# Nanobody mutations against peptidyl-tRNA hydrolase

Target, peptidyl-tRNA hydrolase: MEREIVQYHIVNSDLIKAYNVPSSKMSVQIGHGCTIIAVEYGHTNLFKEWYGERGNKQKKIVLRGKEKELNKLIELGAIPVYDNGINHVPPGSMTEVVFPPMPKEEAPKIIKRLQIYNG

Starting nanobody: QVQLVESGGGPVEAGGSLRLSCAASGRDVGYYNLAWFRQAPGKEREFLSVLRSNGGTPSIADSVKGRFTMSRDPAKITVYLQMNGLKPEDTAVYYCAARDIFKEGSLSEASAYDDWGQGTQVTVSS

In silico complex, binder last:
């Protein structure tokens, strides 16, 4: 019996609204988050269980939240992702936060109230 | 789960300094916040400091702020407690503890820490 392990991403809806950030830019930022997690957590048992055989699992859920909510998630262990580009947002803007893979039932309550990011 | 081993305790004269080490091991150690507590004879465990798994500035208890600092080695497998200006009332067993990052609530609550080292004795003579 396998438990459901999920990598949560929460994109910054305040930033998207303020700067009209295109979904293509946010997709790149989610990619940065994935790389950070792979480098920092790839050796862990939870990451390996989440990753599956040759990466065949890798369930992700991408949500949206306001910057205040993202700051609370950082206090709960999420890793902020910043943009170094300047085309759409100020340099150093926090574009999302990402959690390392976790059992779905252990997700913080605040995550369960956030809506799916639809682009 | 993480395994925690403290070292560096011992006798020290009042006004002296001591550096405690906590070696944390386990594949999933990155999923844990690491903290220092101490327990003097006949007293409850006292929160001293905590470092979050995602980095950042350690939180330090007001009672030792300015005298104690917490740090981590670059490999992120050892955390330290640097204790300066030691006083006889600092005499205690010092514990390293680990708390799953998925737990909610105050990081200073000893009851939320599931993994504990065996402790290292610090004795400050006057």
């Amino acid at each position: 019996m396998e438990r459901e392990i999920v990598q949560y991403h929460i994109v910054n809806s305040d930033l998207i609204k303020a700067y009209n950030v295109p979904s293509s830019k946010m997709s790149v930022q989610i990619g940065h988050g994935c790389t950070i997690i792979a480098v920092e957590y790839g050796h862990t048992n939870l990451f390996k269980e989440w990753y599956g055989e040759r990466g065949n699992k890798q369930k992700k859920i991408v949500l949206r939240g306001k910057e205040k909510e993202l700051n609370k998630l950082i206090e709960l262990g999420a890793i902020p992702v910043y943009d170094n580009g300047i085309n759409h947002v100020p340099p150093g803007s926090m574009t999302e936060v990402v959690f390392p893979p976790m059992p779905k039932e252990e997700a913080p309550k605040i995550i369960k109230r956030l809506q799916i990011y639809n682009g | 789960q993480v395994q925690l081993v403290e070292s560096g305790g011992g006798p020290v004269e009042a006004g002296g300094s001591l550096r405690l080490s906590c070696a944390a091991s386990g594949r999933d150690v990155g999923y844990y916040n690491l903290a220092w507590f101490r327990q003097a004879p006949g007293k409850e465990r006292e929160f001293l400091s905590v470092l979050r798994s995602n980095g950042g500035t350690p939180s330090i208890a007001d009672s030792v702020k300015g005298r104690f600092t917490m740090s981590r080695d670059p490999a992120k497998i050892t955390v330290y407690l640097q204790m300066n200006g030691l006083k006889p009332e600092d005499t205690a067993v010092y514990y390293c503890a680990a708390r799953d990052i998925f737990k909610e609530g105050s990081l200073s609550e000893a009851s939320a820490y599931d993994d504990w080292g065996q402790g290292t004795q610090v004795t400050v003579s006057s």

The site on the target spanned helical residues such as Tyr41, Asn45, Leu46, Glu75 and Glu106, strand residue Phe99, and loops including His43–Thr44, Gly77–Ala78 and Pro100–Pro103. The nanobody faced it with all three CDR loops. Residues are numbered sequentially along each chain, not by an antibody scheme.

All structures and binding outcomes here were computed, with no experiment behind them.

## Trial 1: D28Q

Binder Asp28, in CDR1, lay against target Asn45 and hydrogen-bonded to its backbone. D28Q was predicted to impair binding severely, and the starting design was kept. No reliable pose emerged for the variant. A short carboxylate may suit this backbone contact better than a longer, neutral amide.

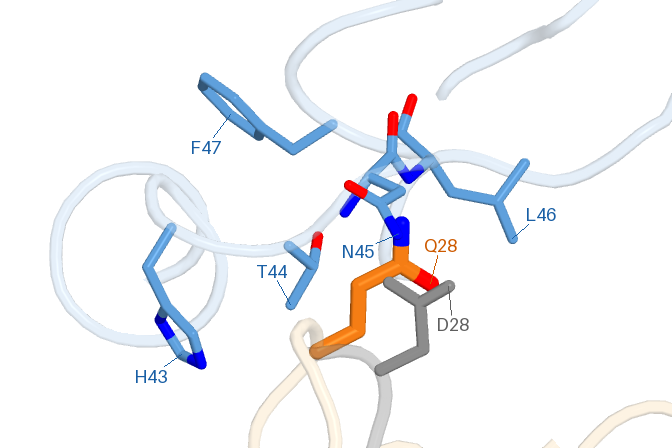
D28Q overlaid on the earlier design's pose near target Thr44, Asn45 and Leu46, with the old side chain gray, the new one orange and target residues blue. Dashes in these pictures mark polar contacts in a single prediction; the text goes by what most predictions agree on, which may be fewer bonds.

## Trial 2: F102D

Binder Phe102, in CDR3, rested on target Met102 and Glu106. The F102D variant looked like a far worse binder in the prediction and was dropped. It could not be placed on the target with confidence. Aspartate would bring a negative charge beside Glu106 and a nonpolar methionine, plausibly a poor match for both.

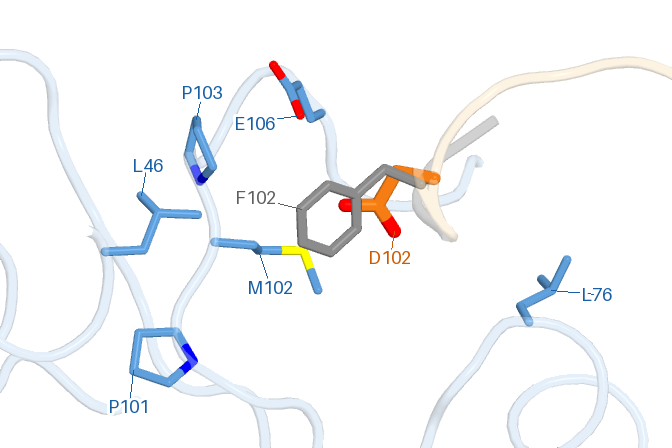
F102D overlaid on the earlier design's pose, with target Met102, Pro103 and Glu106.

## Trial 3: R27W

Binder Arg27, in CDR1, touched target Thr44 and Asn45, hydrogen-bonded to His43 and Asn45, and sat near the like charge of Lys48. Note: R27W was expected to weaken the complex, so arginine stayed.

Trp27 touched only Asn45. Binder Asp28 gained a hydrogen bond to the target's Leu46 backbone but stopped packing on Asn45, and binder Phe102 reached target Phe99. Losing arginine's polar contacts apparently outweighed any relief from charge repulsion.

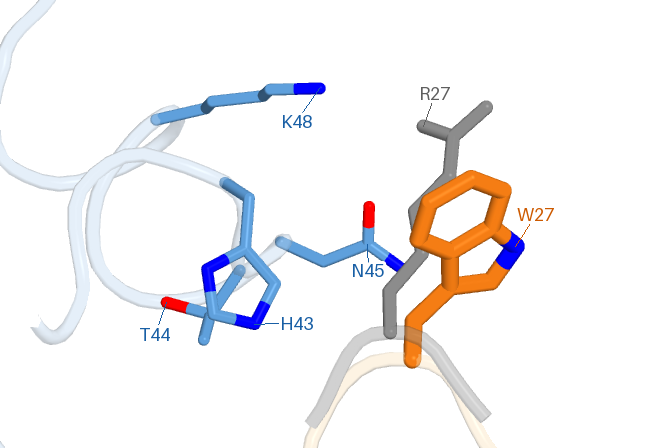
R27W with target His43, Thr44, Asn45 and Lys48.

## Trial 4: I101M

Binder Ile101, in CDR3, only grazed target Leu76 and Pro100. I101M was predicted to improve binding, and the variant became the best design so far. Met101 settled against target Gly77, Phe99 and Pro100. Its longer, unbranched side chain seemed able to reach a nonpolar surface that isoleucine had left mostly uncovered.

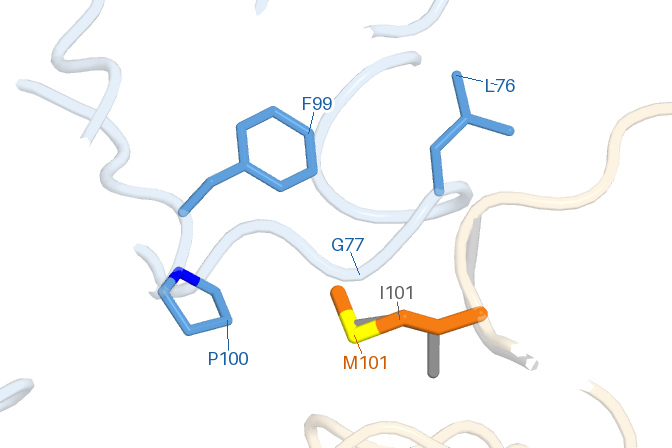
I101M with target Leu76, Gly77, Phe99 and Pro100.

## Trial 5: A110P

Binder Ala110, in CDR3, had no lasting contact with the target. The A110P variant looked neither better nor worse in predicted binding than the best design so far, and was not kept. Proline stayed clear of the target too, and any stiffening of the loop brought no evident benefit.

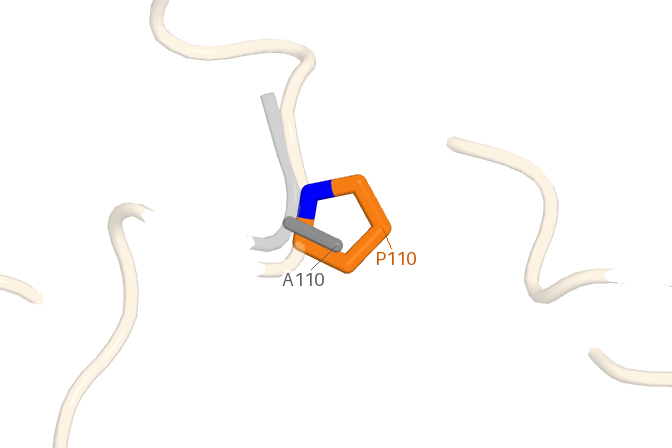
A110P, with no target residue close enough to be drawn.

## Trial 6: Y31I

Binder Tyr31, in CDR1, packed against target Tyr41, Thr44, Leu46 and Pro100 and hydrogen-bonded to the Pro101 backbone. Note: Y31I was expected to weaken the complex greatly, and it was discarded. The variant had no dependable pose. Isoleucine lacks both the broad ring and the distant hydroxyl, which likely let tyrosine bridge these two stretches of the target.

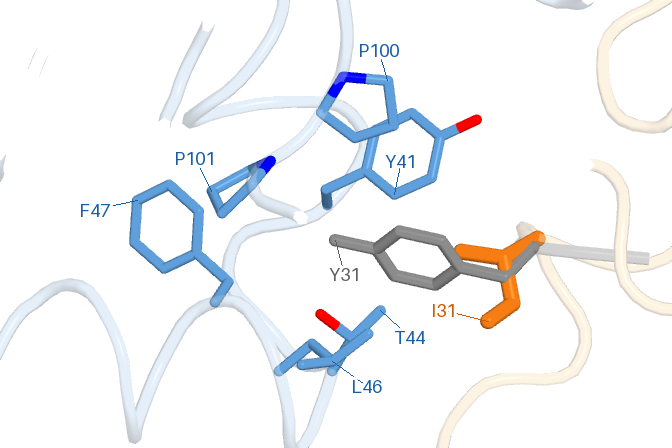
Y31I overlaid on the earlier design's pose, with target Tyr41, Thr44, Leu46, Pro100 and Pro101.

## Trial 7: G30Y

Binder Gly30, in CDR1, hydrogen-bonded through its backbone to target Tyr41. G30Y was predicted to impair binding badly, so glycine remained.

Tyr30 lay against target Tyr41 and His43, without the backbone bond. Binder Arg27 also lost touch with target Thr44, and binder Met101 with target Phe99. The large ring may have nudged the nanobody out of its fit.

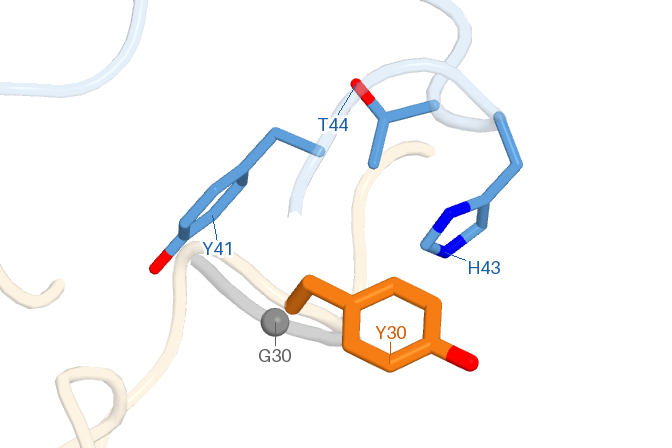
G30Y with target Tyr41, His43 and Thr44.

## Trial 8: S53L

Binder Ser53, in CDR2, just brushed target Tyr41 and Gly77. The S53L variant was predicted to be a much worse binder than the best design so far and was set aside. No trustworthy pose was found. Serine's sparse contacts did not explain this, though leucine may simply have been too large for the space.

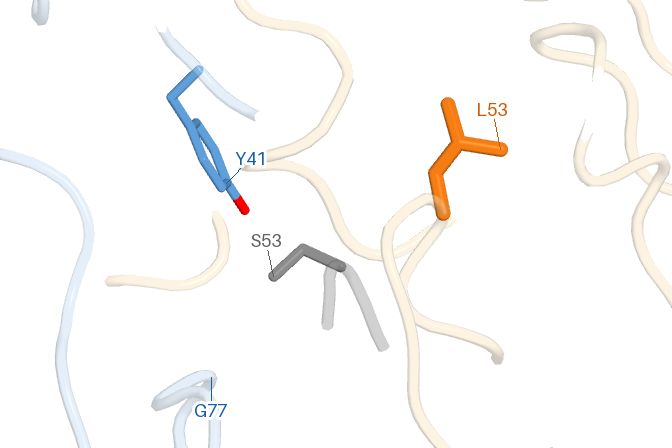
S53L overlaid on the earlier design's pose, with target Tyr41 and Gly77.

## Trial 9: D100Y

Binder Asp100, in CDR3, sat close to target Glu106, another negative charge. Note: D100Y was expected to strengthen the complex, and it joined I101M in the best design so far.

Tyr100 packed against target Glu106 and hydrogen-bonded to it. Binder Phe102 gained target Phe99 and Pro100, while binder Met101 gave up Phe99, and binder Asp28 added a hydrogen bond to the target's Leu46 backbone. Replacing a repulsive pair with a favorable contact was the likely benefit.

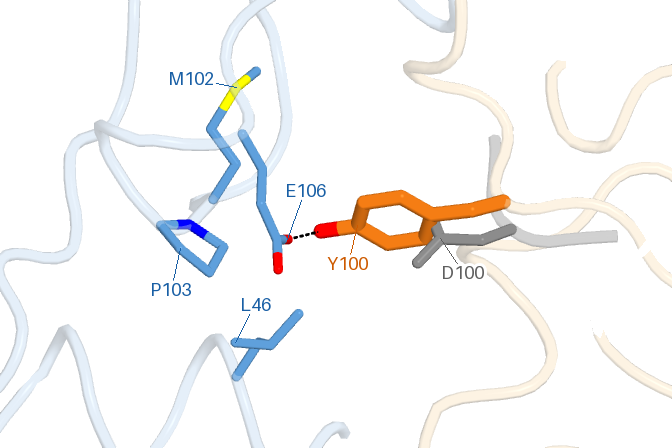
D100Y with target Leu46, Met102, Pro103 and Glu106.

## Trial 10: R52K

Binder Arg52, in CDR2, leaned on target Glu75 and hydrogen-bonded to its backbone. R52K was predicted to impair binding and was not adopted.

Lys52 kept the backbone bond and formed a salt bridge with Glu75, but no longer packed against it. The contacts alone did not clearly explain the decline. Arginine's broad, flat guanidinium group may have fitted this surface better than lysine's compact tip.

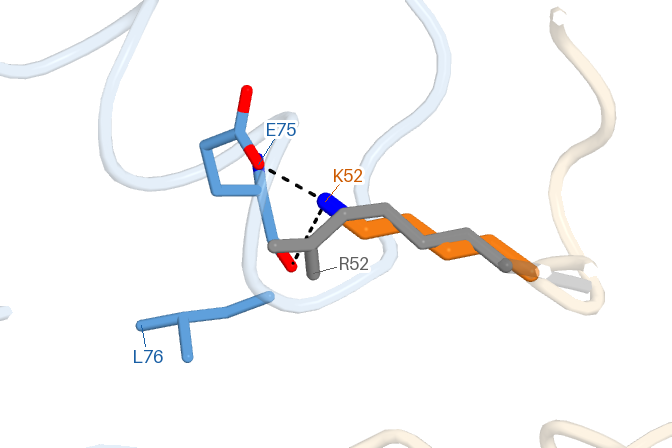
R52K with target Glu75 and Leu76.

## Trial 11: F102L

Binder Phe102 by now touched target Phe99, Pro100, Met102 and Pro108. In the model, the F102L variant looked about as good a binder as the best design so far, which stayed unchanged.

Leu102 contacted target Met102, Glu106 and Pro108. Binder Met101 lost target Gly77, and binder Glu104 lost target Leu76 and Pro108. An aromatic ring seemed dispensable here, with a smaller nonpolar side chain serving about equally.

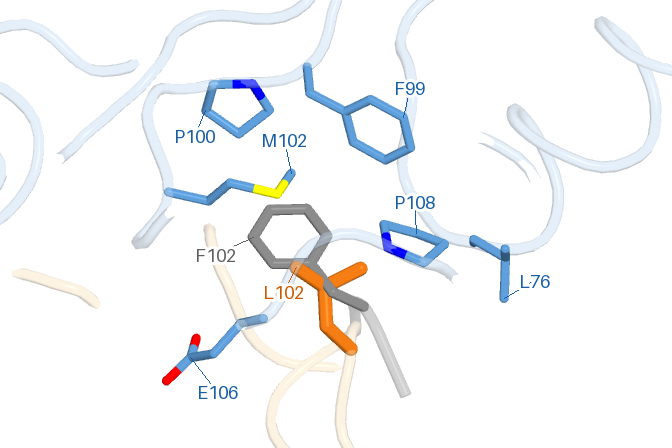
F102L with target Phe99, Pro100, Met102, Glu106 and Pro108.

## Trial 12: F102T

This mutation replaced the same binder Phe102, packed among target Phe99, Pro100, Met102 and Pro108. Note: F102T was expected to strengthen the complex, and it was carried forward with I101M/D100Y.

Thr102 retained target Phe99, Met102 and Pro108 and added a hydrogen bond to the Glu106 backbone. Binder Tyr31 gained packing on target Pro101, and binder Met101 on target Leu76. Meanwhile, binder Tyr100 lost its hydrogen bond to target Glu106, and binder Glu104 left target Leu76 and Pro108. Threonine probably suited the spot by combining a methyl group for packing with a hydroxyl for bonding, without aspartate's charge.

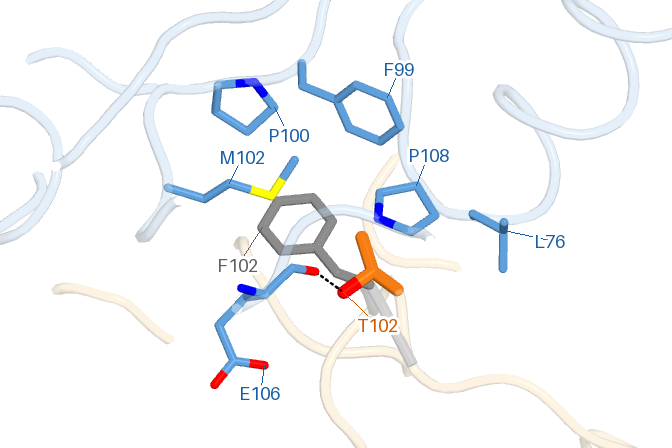
F102T with target Phe99, Pro100, Met102, Glu106 and Pro108.

## Trial 13: G30V

Binder Gly30 still made its backbone hydrogen bond to target Tyr41. G30V made little or no difference to predicted binding, and glycine was retained.

Val30 traded that bond for packing on target Tyr41 and His43, and binder Met101 lost target Leu76. Tyrosine had made the same trade, which suggested that its bulk was the problem, although the two were tried in different backgrounds.

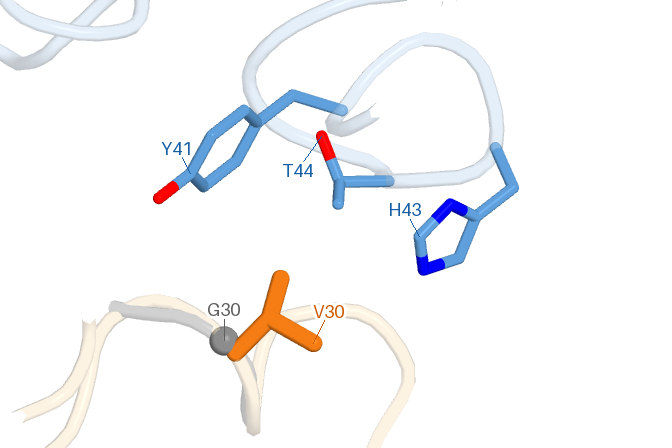
G30V with target Tyr41, His43 and Thr44.

## Trial 14: Y31T

Binder Tyr31 contacted target Tyr41, Thr44, Leu46, Pro100 and Pro101, with a hydrogen bond to the Pro101 backbone. The Y31T variant looked like a far worse binder by prediction and was dropped.

Thr31 reached only target Tyr41. Binder Gly30 lost its bond to that residue, and binder Met101 lost target Leu76. Together with Y31I, this suggested that neither a short hydroxyl-bearing side chain nor an aliphatic one could replace tyrosine's reach.

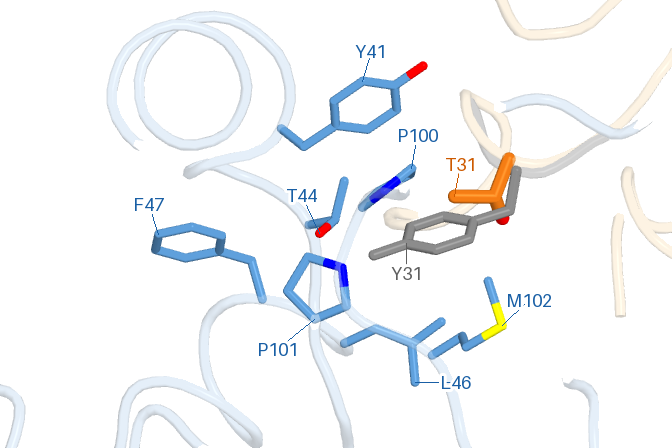
Y31T with target Tyr41, Thr44, Leu46, Pro100 and Pro101.

## Trial 15: R52S

Binder Arg52 still rested on target Glu75 and bonded to its backbone. Note: R52S was expected to weaken the complex, so arginine was kept.

Ser52 made no persistent target contact. Binder Met101 lost target Leu76, and binder Arg27 was no longer near target Lys48. Serine was presumably too short to reach Glu75, and like lysine it lacked arginine's packing there.

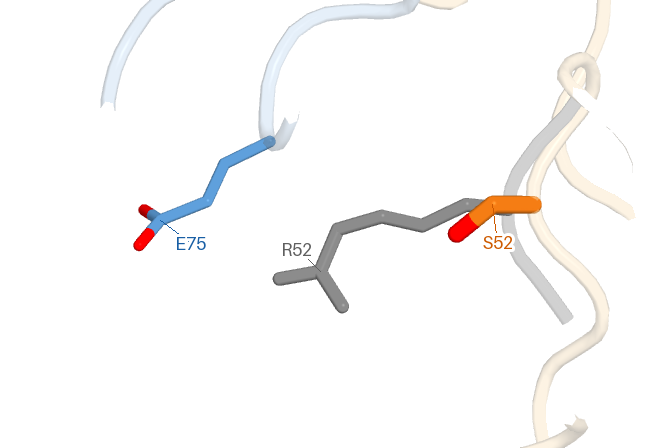
R52S with target Glu75.

## The best design

The best design overall carried D100Y/I101M/F102T, three adjacent CDR3 mutations. It was predicted to bind far better than the starting nanobody, with a confidently modelled interface.

Final sequence: QVQLVESGGGPVEAGGSLRLSCAASGRDVGYYNLAWFRQAPGKEREFLSVLRSNGGTPSIADSVKGRFTMSRDPAKITVYLQMNGLKPEDTAVYYCAARYMTKEGSLSEASAYDDWGQGTQVTVSS

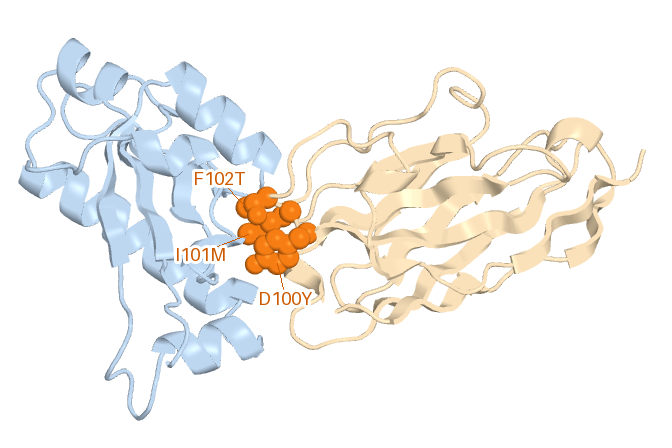
The whole final complex, with the target pale blue, the binder pale orange and side chains that differ from the start as orange spheres.

## What this target wants from a binder

In CDR1, the predictions favored Tyr31 as an anchor, its ring among target Tyr41, Thr44, Leu46 and Pro100 and its hydrogen bond reaching the Pro101 backbone. They also favored binder Arg27 and Asp28 for polar contacts along target His43–Leu46. Binder position 30 accepted glycine or valine.

In CDR2, they favored arginine against target Glu75 at position 52, and serine over leucine at 53. Binder Asn54 bonded to the backbone of target Ile74 and Ala78 but was never varied.

In CDR3, they favored an uncharged tyrosine at 100 against target Glu106, and a flexible, nonpolar methionine at 101 over target Leu76, Gly77 and Pro100. At 102, they preferred a small threonine that both packed and bonded to the target's Glu106 backbone.

The predictions argued against acidic side chains near target Glu106, bulky ones at binder positions 30 and 53, and shorter ones at 31 and 52. They also disfavored tryptophan at binder position 27 and glutamine at 28.